# Designing an antibody against a Chitinophaga RES domain-containing protein

Target, a RES domain-containing protein from Chitinophaga: MLLYRLCTKEWQDDLIGDSGRQVDNYWTNAGIPCIYLHNSLSKCMIENRVFYRLGEISQNMVMVEYEVPENNLRVFREEQLPEDWRNDKDPSIARNFGTRQLVAGETFLLAFPSVTMRDDELIYIINPIHPLMKEVRIIRSFYPLRMEVRSRQYHV

Starting Fv, with heavy (HC) and light (LC) chains each numbered sequentially: VH: QVQLQQPGAELVKPGASVKMSCKASGYDITKQIMTWVKQRPGQGLEWIGDIFLLLDIINYNEKFKSKATLTVDTSSSTAYMQLRSLTSEDSAVYYCARDYFILGGPPNGMDYWGQGTSVTVSS VL: DIVLTQSPVSLAVSLGQRATISCRASESLSLGRFDWLYWYQQKPGQAPKLLIYRASSLASGIPARFSGSGSRTDFTLTIHPVEADDVATYYCQQGDAIPLTFGGGTKLEIK

Here is the predicted structure of the unmutated complex.
Amino acid sequence: MLLYRLCTKEWQDDLIGDSGRQVDNYWTNAGIPCIYLHNSLSKCMIENRVFYRLGEISQNMVMVEYEVPENNLRVFREEQLPEDWRNDKDPSIARNFGTRQLVAGETFLLAFPSVTMRDDELIYIINPIHPLMKEVRIIRSFYPLRMEVRSRQYHV
Amino acid sequence: QVQLQQPGAELVKPGASVKMSCKASGYDITKQIMTWVKQRPGQGLEWIGDIFLLLDIINYNEKFKSKATLTVDTSSSTAYMQLRSLTSEDSAVYYCARDYFILGGPPNGMDYWGQGTSVTVSS
Amino acid sequence: DIVLTQSPVSLAVSLGQRATISCRASESLSLGRFDWLYWYQQKPGQAPKLLIYRASSLASGIPARFSGSGSRTDFTLTIHPVEADDVATYYCQQGDAIPLTFGGGTKLEIK
């Protein structure tokens, strides 16, 4: 499947998950190697606009397109998640759950509900230490066009 | 334990520049958004811009793009804003504020503010 | 730019009563699951203080007598019951689009 990540050029060749270990993320603790991906270019842009207030795209930013195998994918729906996982007052609930799934080492590709988007939108997380990582390819890295403030599709 | 420390007051002459600091403690300044806000006496709040070093993102309100420069010194955990070509219109209180979020999660708003730097451009 | 219009400009409310402050946006603030509208309290000589994030979520350490509601373009901050400590100016702020913008403020006084 094709998955997408917006990152700085420093990270455009990251296949070891060093970019994911730099900070706590929504589903993973700092220090854990991982790569967060979206299943469409437009969703990747919308979430980065919302999360990081991305108004103008720096010349140091690139969109990275990954080809990722699907034969070891686990999708978590809301009913399979810890109670109160959306709790802004205790972000450790989601973070610890995602970390346990990743560290267990049996699953290559995790999918969780998007925190921000509706309609069963998913965020994908690669486990870069899983043997299937050898099948991942970076197809291209490119400078994304100017991001739409609202990601609207008008007429045409 | 999160604190943003700003100098209290700056008195400057018309046409000069001023560089004000915002020293962050209790968190990693490179991993959250640092926002700057202007408030003229008895008036509302005006967003100047923000800086997020983790992703190398700097945003300016177009109104301030020729007036303000935002930087961060990571070794001292200090954000800076420089205002140039000062006029009486620049006399205001200038706040720094942390716009808090968890990476990959939604922003929760400006949860910690400095006490503000009062800039007075002499008449 | 998204314009936020607050009403009233000022209000006076008796202790123990309800204060209602309106914020109207020139464009919808809905994106995804959230409305990107924030509320701040500012007392004289102090920095603003976050009350409500994403329209209806109560910030840490804020009393439950503060609440936010509304969606898309029409938002309300409610204070009930009003206490003496609530004398302040209240601002809405949108986080949907650059430049970020604030409402003009609403001054709350005790009658």

Every structure and verdict here comes from computation, not from measured structures or affinities.

## Step 1: HC F101->V and HC L103->T

Problem: What happens when two CDR-H3 side chains shrink?

Solution: Predicted binding is essentially unchanged, and the starting design remains the baseline. HC V101 still rests against the target's Y52 (residues without HC or LC are the target's). HC T103 lets go of Y52 but keeps V23, N25 and a backbone hydrogen bond with Y26, which needs no particular side chain.

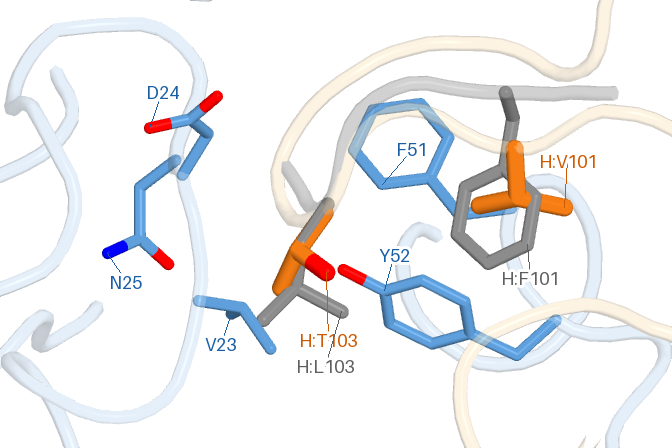
HC L103->T and HC F101->V near V23, N25 and Y52, with old side chains gray, new ones orange and target residues blue. The close-ups each come from a single predicted structure, whose polar contacts are dashed; some don't hold up in repeat predictions, and the text doesn't count them.

## Step 2: HC G105->E and LC R33->S

Problem: Does it help to add an acid to CDR-H3 and remove a base from CDR-L1?

Solution: The modelled interface deteriorates sharply, and the pair is dropped. HC G105 only grazed Y26 and F51, while LC R33 lay against R86, T116 and M117, despite sharing R86's charge. The mutant cannot be placed reliably, so there are no new contacts to interpret.

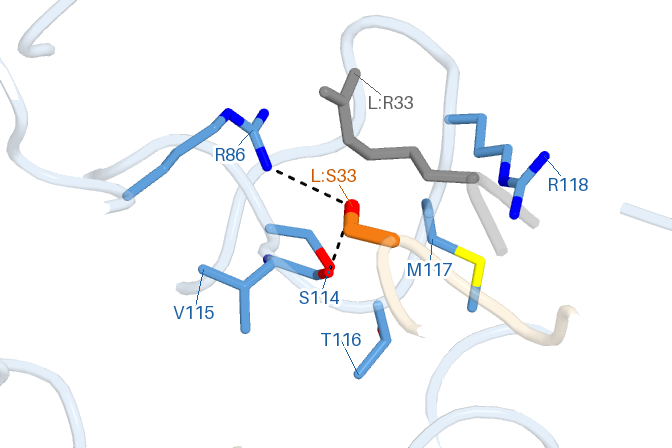
LC R33->S with R86, T116 and M117.

## Step 3: HC D50->W and LC D96->E

Problem: How does the design respond to tryptophan in CDR-H2 and a longer acid in CDR-L3?

Solution: It is predicted to bind more weakly, so the baseline stands. HC W50 touches V50 but cannot replace the aspartate's salt bridge to R53. LC E96 keeps a backbone hydrogen bond to R49 while its salt bridge moves from R49 to R150. Leaving R53 with one acid fewer is a plausible cost.

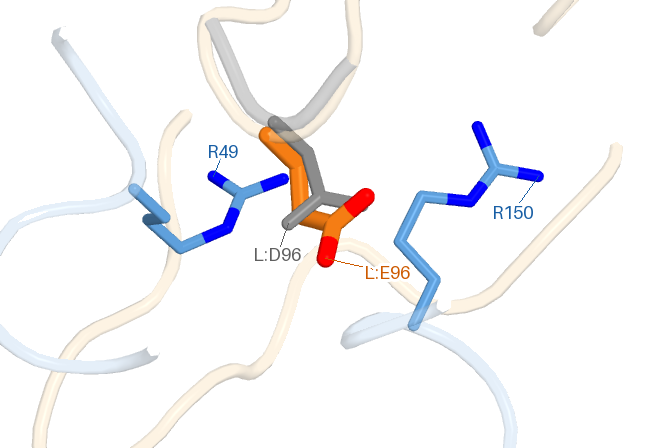
LC D96->E with R49 and R150.

## Step 4: HC L54->Y and LC D96->L

Problem: What about tyrosine in CDR-H2, with leucine replacing the CDR-L3 acid?

Solution: The modelled interface improves, and both mutations enter the baseline. HC L54 leaned on V23, whereas the tyrosine, with its added hydroxyl, hydrogen-bonds to the backbone of S19. LC L96 gives up both the salt bridge and the hydrogen bond to R49. That charge pair is evidently dispensable here, though neither mutation can claim the gain alone.

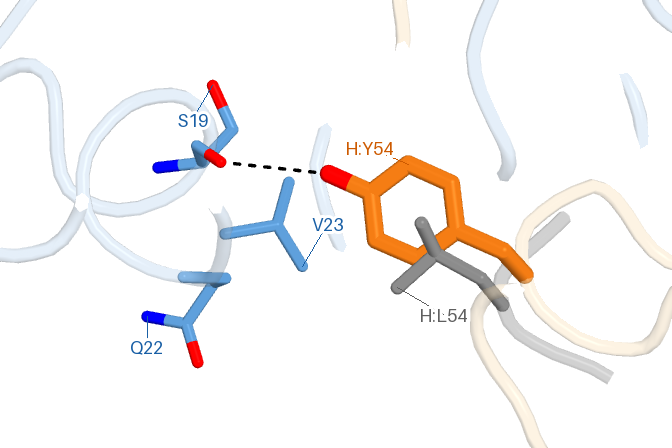
HC L54->Y with S19, Q22 and V23.

## Step 5: HC L55->P and HC N59->D

Problem: Can CDR-H2 take a proline and an extra negative charge?

Solution: The pair is computed to be unfavorable and is discarded. The antibody shifts, and HC position 55 trades Y52 for T8, F51 and M61. HC D59 loses the asparagine's hydrogen bond to the R53 backbone, perhaps because a carboxylate cannot donate one. Proline may also constrain the loop.

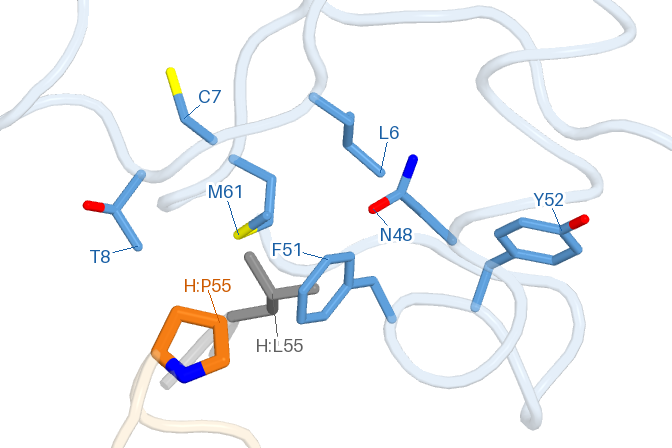
HC L55->P with T8, F51, Y52 and M61.

## Step 6: HC N59->W and LC A59->D

Problem: How do a large ring in CDR-H2 and an acid in CDR-L2 fare?

Solution: They are predicted to weaken binding, and neither is kept. LC D59 gains a salt bridge to K89 where alanine had no stable contact. HC W59, however, swaps the hydrogen bond to R53 for contact with Y52, while HC I33, HC I57 and HC G104 lose their hold on Y52. The large ring may crowd its neighbors.

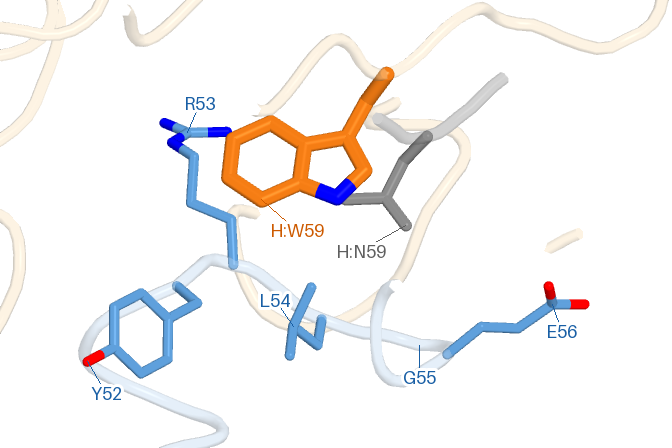
HC N59->W with Y52, R53 and L54.

## Step 7: HC G104->Y and HC N108->Y

Problem: What do two more tyrosines in CDR-H3 do?

Solution: This design is predicted to bind more tightly and becomes the baseline. HC G104 offered a backbone hydrogen bond to Y52, whereas HC Y104 lies against N25, Y36 and I123. HC N108 only brushed D88, but HC Y108 both presses on it and hydrogen-bonds to it. Tyrosine's ring and hydroxyl probably suit these partly polar surfaces.

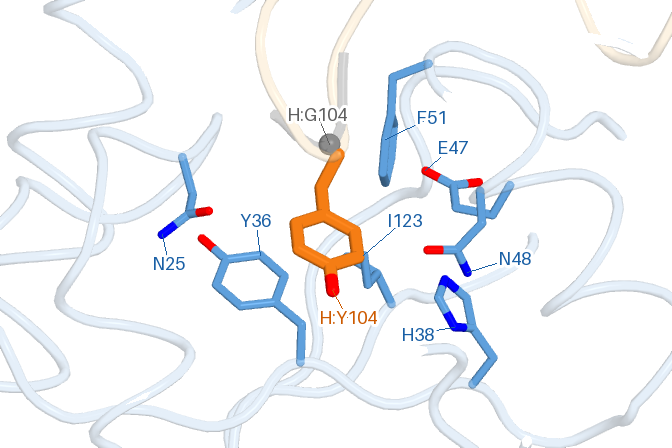
HC G104->Y with N25, Y36 and I123.

## Step 8: HC D50->I and LC L31->D

Problem: What if CDR-H2 loses an acid and CDR-L1 gains one?

Solution: Binding is predicted to weaken greatly, so the baseline holds. HC I50 touches L54 in place of the salt bridge to R53. LC D31 forms a salt bridge with R49 but gives up leucine's packing against I46 and R49. As in step 3, removing HC D50 accompanies a decline, which suggests that its charge matters.

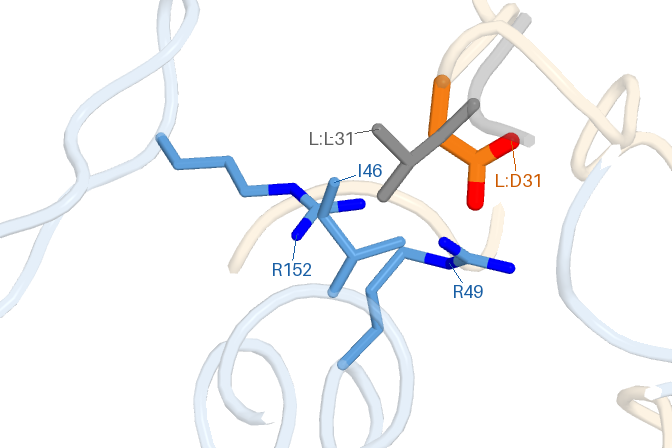
LC L31->D with I46 and R49.

## Step 9: HC F52->M and HC G105->A

Problem: How much do methionine in CDR-H2 and one added methyl group in CDR-H3 matter?

Solution: The pair is computed to be strongly unfavorable and is set aside. HC F52 grazed F51, and methionine finds no lasting partner. HC A105 turns a faint contact with Y26 into a firm one, but HC I102 and HC P106 lose Y26, and HC Y108 loses its hydrogen bond to D88. Together with step 2, this hints that the loop needs glycine's small size or flexibility.

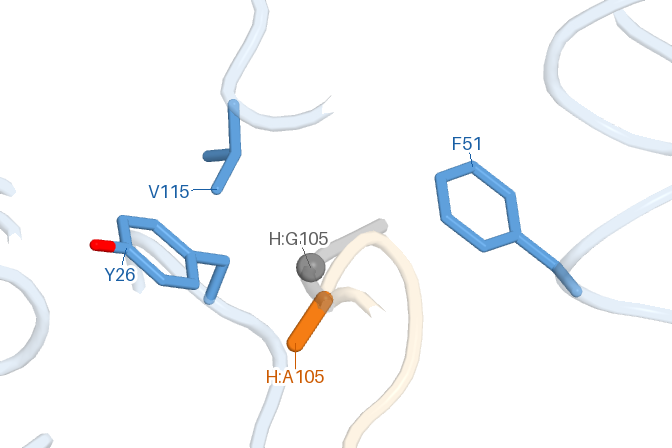
HC G105->A with Y26, F51 and V115.

## Step 10: LC A59->L and LC L100->V

Problem: What follows from enlarging a nonpolar residue in CDR-L2 and trimming one in CDR-L3?

Solution: The modelled interface is about as good as before, and the baseline stays. LC V100 meets R53 as leucine did. LC A59 hardly reached K89, and LC L59 makes no consistent contact, so its extra bulk seems to go unused.

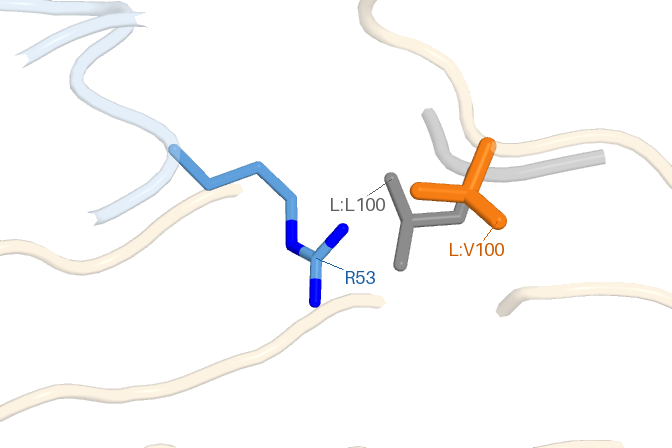
LC L100->V with R53.

## Step 11: HC I33->G and LC G32->K

Problem: What happens when CDR-H1 gains a glycine and CDR-L1 loses one?

Solution: The design is predicted to bind much more weakly and is not adopted. LC K32 keeps the backbone hydrogen bond to R118 and adds I46, T116 and M117, though LC L31 loses I46. HC G33 drops isoleucine's light contacts with F51 and R53. These changes hardly explain so large a decline; HC I33 may support the surrounding loops.

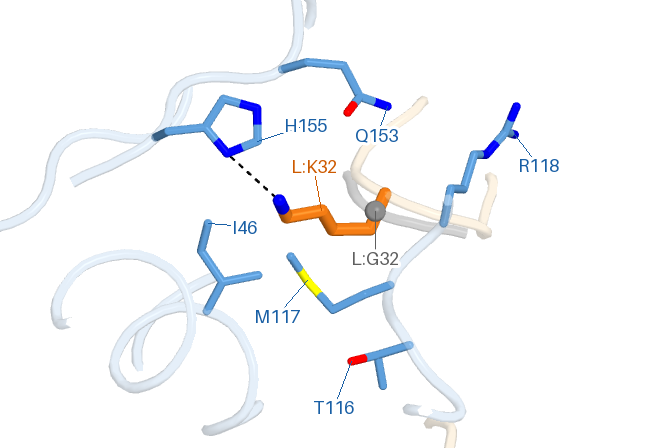
LC G32->K with I46, T116, M117 and R118.

## Step 12: HC P107->L and LC I98->A

Problem: How does the interface take leucine for proline in CDR-H3 and a smaller residue in CDR-L3?

Solution: The mutations are predicted to strengthen binding, and both are carried forward. HC L107 retains proline's contact with V50. LC A98 loses G55 but stays against R53 and gains a backbone-to-backbone hydrogen bond with it, perhaps because a smaller side chain lets the chains approach. Elsewhere, HC N59 bonds to the F51 backbone and HC Y104 reaches E47.

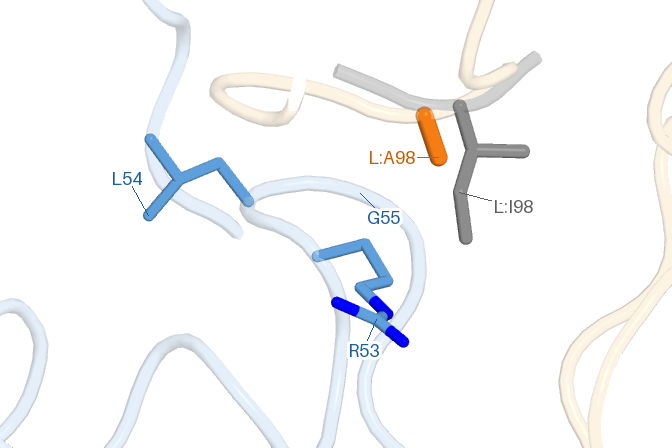
LC I98->A with R53, L54 and G55.

## Step 13: HC I33->L and HC N59->K

Problem: What is the effect of an isomer swap in CDR-H1 and a lysine in CDR-H2?

Solution: The modelled interface deteriorates, leaving the baseline in place. HC L33 skims V50 and R53 just as isoleucine did. HC K59 hydrogen-bonds to the backbone of E56 instead of F51. With aspartate, tryptophan and lysine all appearing in poorer designs, a short neutral amide seems the best fit at HC position 59.

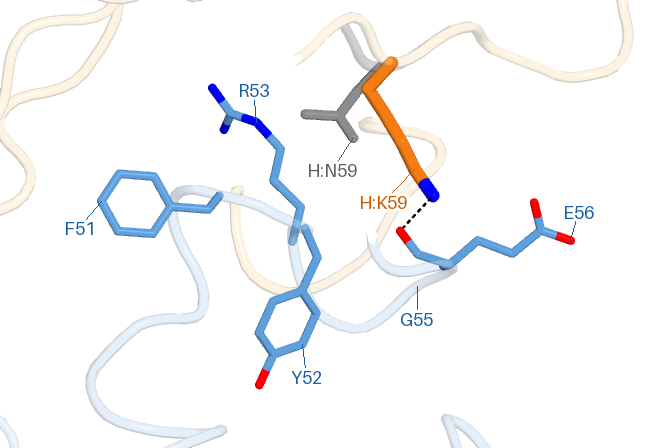
HC N59->K with F51, R53 and E56.

## Step 14: LC L31->F and LC A97->S

Problem: Does the design benefit from a ring in CDR-L1 and a hydroxyl in CDR-L3?

Solution: Predicted binding weakens, and both are rejected. LC F31 keeps I46 and R49, and LC S97, like alanine, hardly touches R53 and L54. The losses lie across the interface, where HC I57 leaves M61 and HC N59 loses its bond to F51. The local contacts give no clear reason.

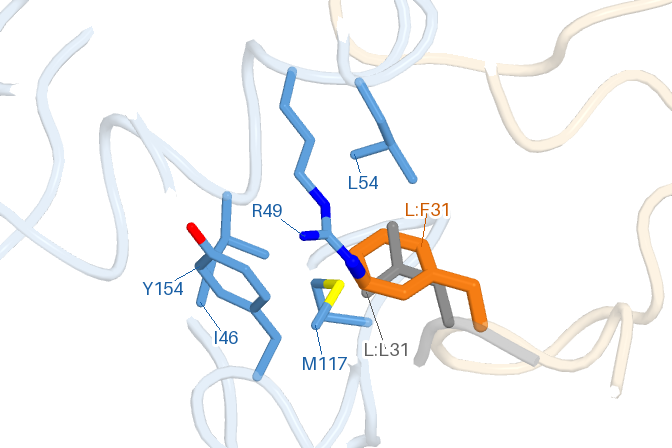
LC L31->F with I46 and R49.

## Step 15: HC L55->I and LC S28->T

Problem: What do two beta-branched replacements, in CDR-H2 and CDR-L1, change?

Solution: The pair is computed to be neutral, so the baseline is retained. HC I55 covers T8 and F51 as leucine did, suggesting that either aliphatic shape serves. LC position 28 has no stable target contact before or after.

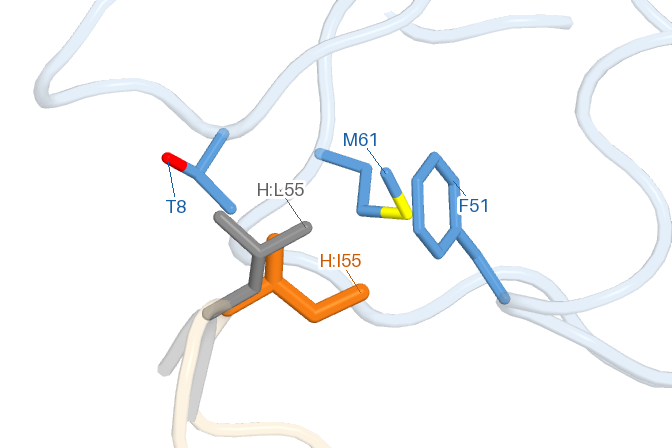
HC L55->I with T8, F51 and M61.

## Step 16: HC I33->T and LC F34->I

Problem: What comes of a polar residue in CDR-H1 and an aliphatic one in CDR-L1?

Solution: Together they are computed to be highly unfavorable, and neither is retained. LC F34 spanned V115 and T116, whereas the smaller isoleucine reaches only T116. HC T33 loses the faint contacts with V50 and R53. Reduced coverage of the V115 loop may contribute, as may another disturbance of HC I33.

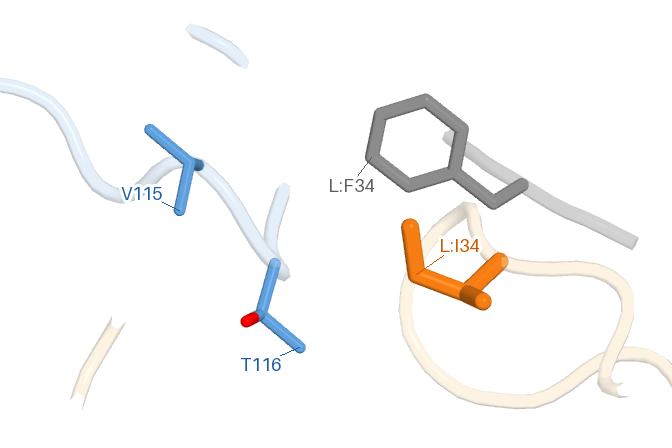
LC F34->I with V115 and T116.

## Step 17: HC L103->M and LC E27->D

Problem: What about a more flexible side chain in CDR-H3 and a shorter acid in CDR-L1?

Solution: Predicted binding stays level, and the baseline is unchanged. HC M103 keeps F51 and the backbone bond with Y26 while adding V23 and N25. Neither acid at LC position 27 engages the target. HC Y104 exchanges E47 and N48 for N25 at no evident net cost.

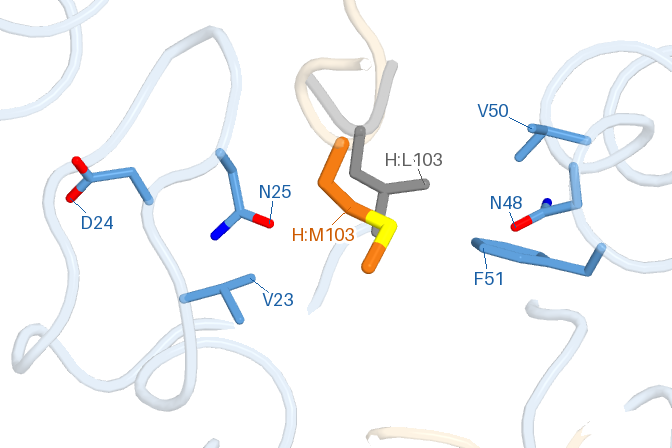
HC L103->M with V23, N25 and F51.

## The resulting design

The best design is the step 12 baseline, which carries HC L54->Y, HC G104->Y, HC P107->L, HC N108->Y, LC D96->L and LC I98->A. Its interface is confidently modelled, and it is predicted to bind far more tightly than the starting antibody.

Final sequence: VH: QVQLQQPGAELVKPGASVKMSCKASGYDITKQIMTWVKQRPGQGLEWIGDIFLYLDIINYNEKFKSKATLTVDTSSSTAYMQLRSLTSEDSAVYYCARDYFILYGPLYGMDYWGQGTSVTVSS VL: DIVLTQSPVSLAVSLGQRATISCRASESLSLGRFDWLYWYQQKPGQAPKLLIYRASSLASGIPARFSGSGSRTDFTLTIHPVEADDVATYYCQQGLAAPLTFGGGTKLEIK

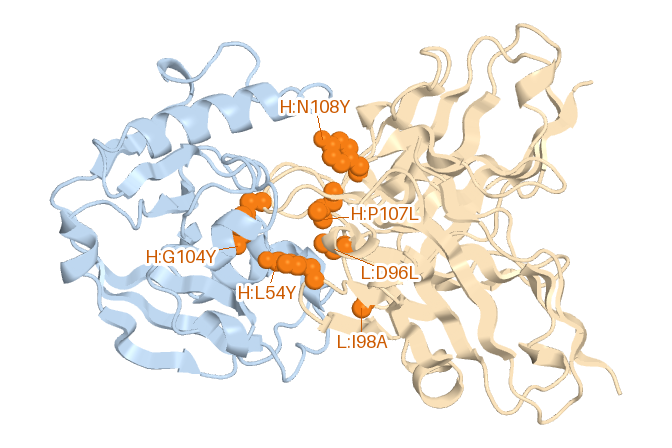
The final complex, with the target pale blue, the binder pale orange and side chains that differ from the start as orange spheres.

## What this target wants

Because mutations came in pairs, preferences at single positions are inferences. The predictions favor surrounding R53 with acids at HC D50 and HC D99, and with a small LC A98 that bonds to its backbone. Next to it, V50 and F51 take nonpolar side chains from HC F52, HC L55, HC I57, HC F101 and HC L107, while HC N59 bonds to the F51 backbone.

Tyrosine is favored on mixed surfaces: HC Y54 at Q22 and V23, HC Y104 among Y36, H38, E47, N48 and I123, and HC Y108 at D88, which also pairs with LC R54. LC L31 covers I46 and R49, while LC R33 and LC F34 hold the loop around T116. HC position 103 bonds to Y26 through its backbone and accepts varied side chains.

The predictions argue against removing the charge of HC D50, adding a side chain to HC G105, or replacing HC I33, HC N59 or LC L31. They also caution against chasing salt bridges, since new ones to K89 and R49 appear in poorer designs, while an improved design gives one up.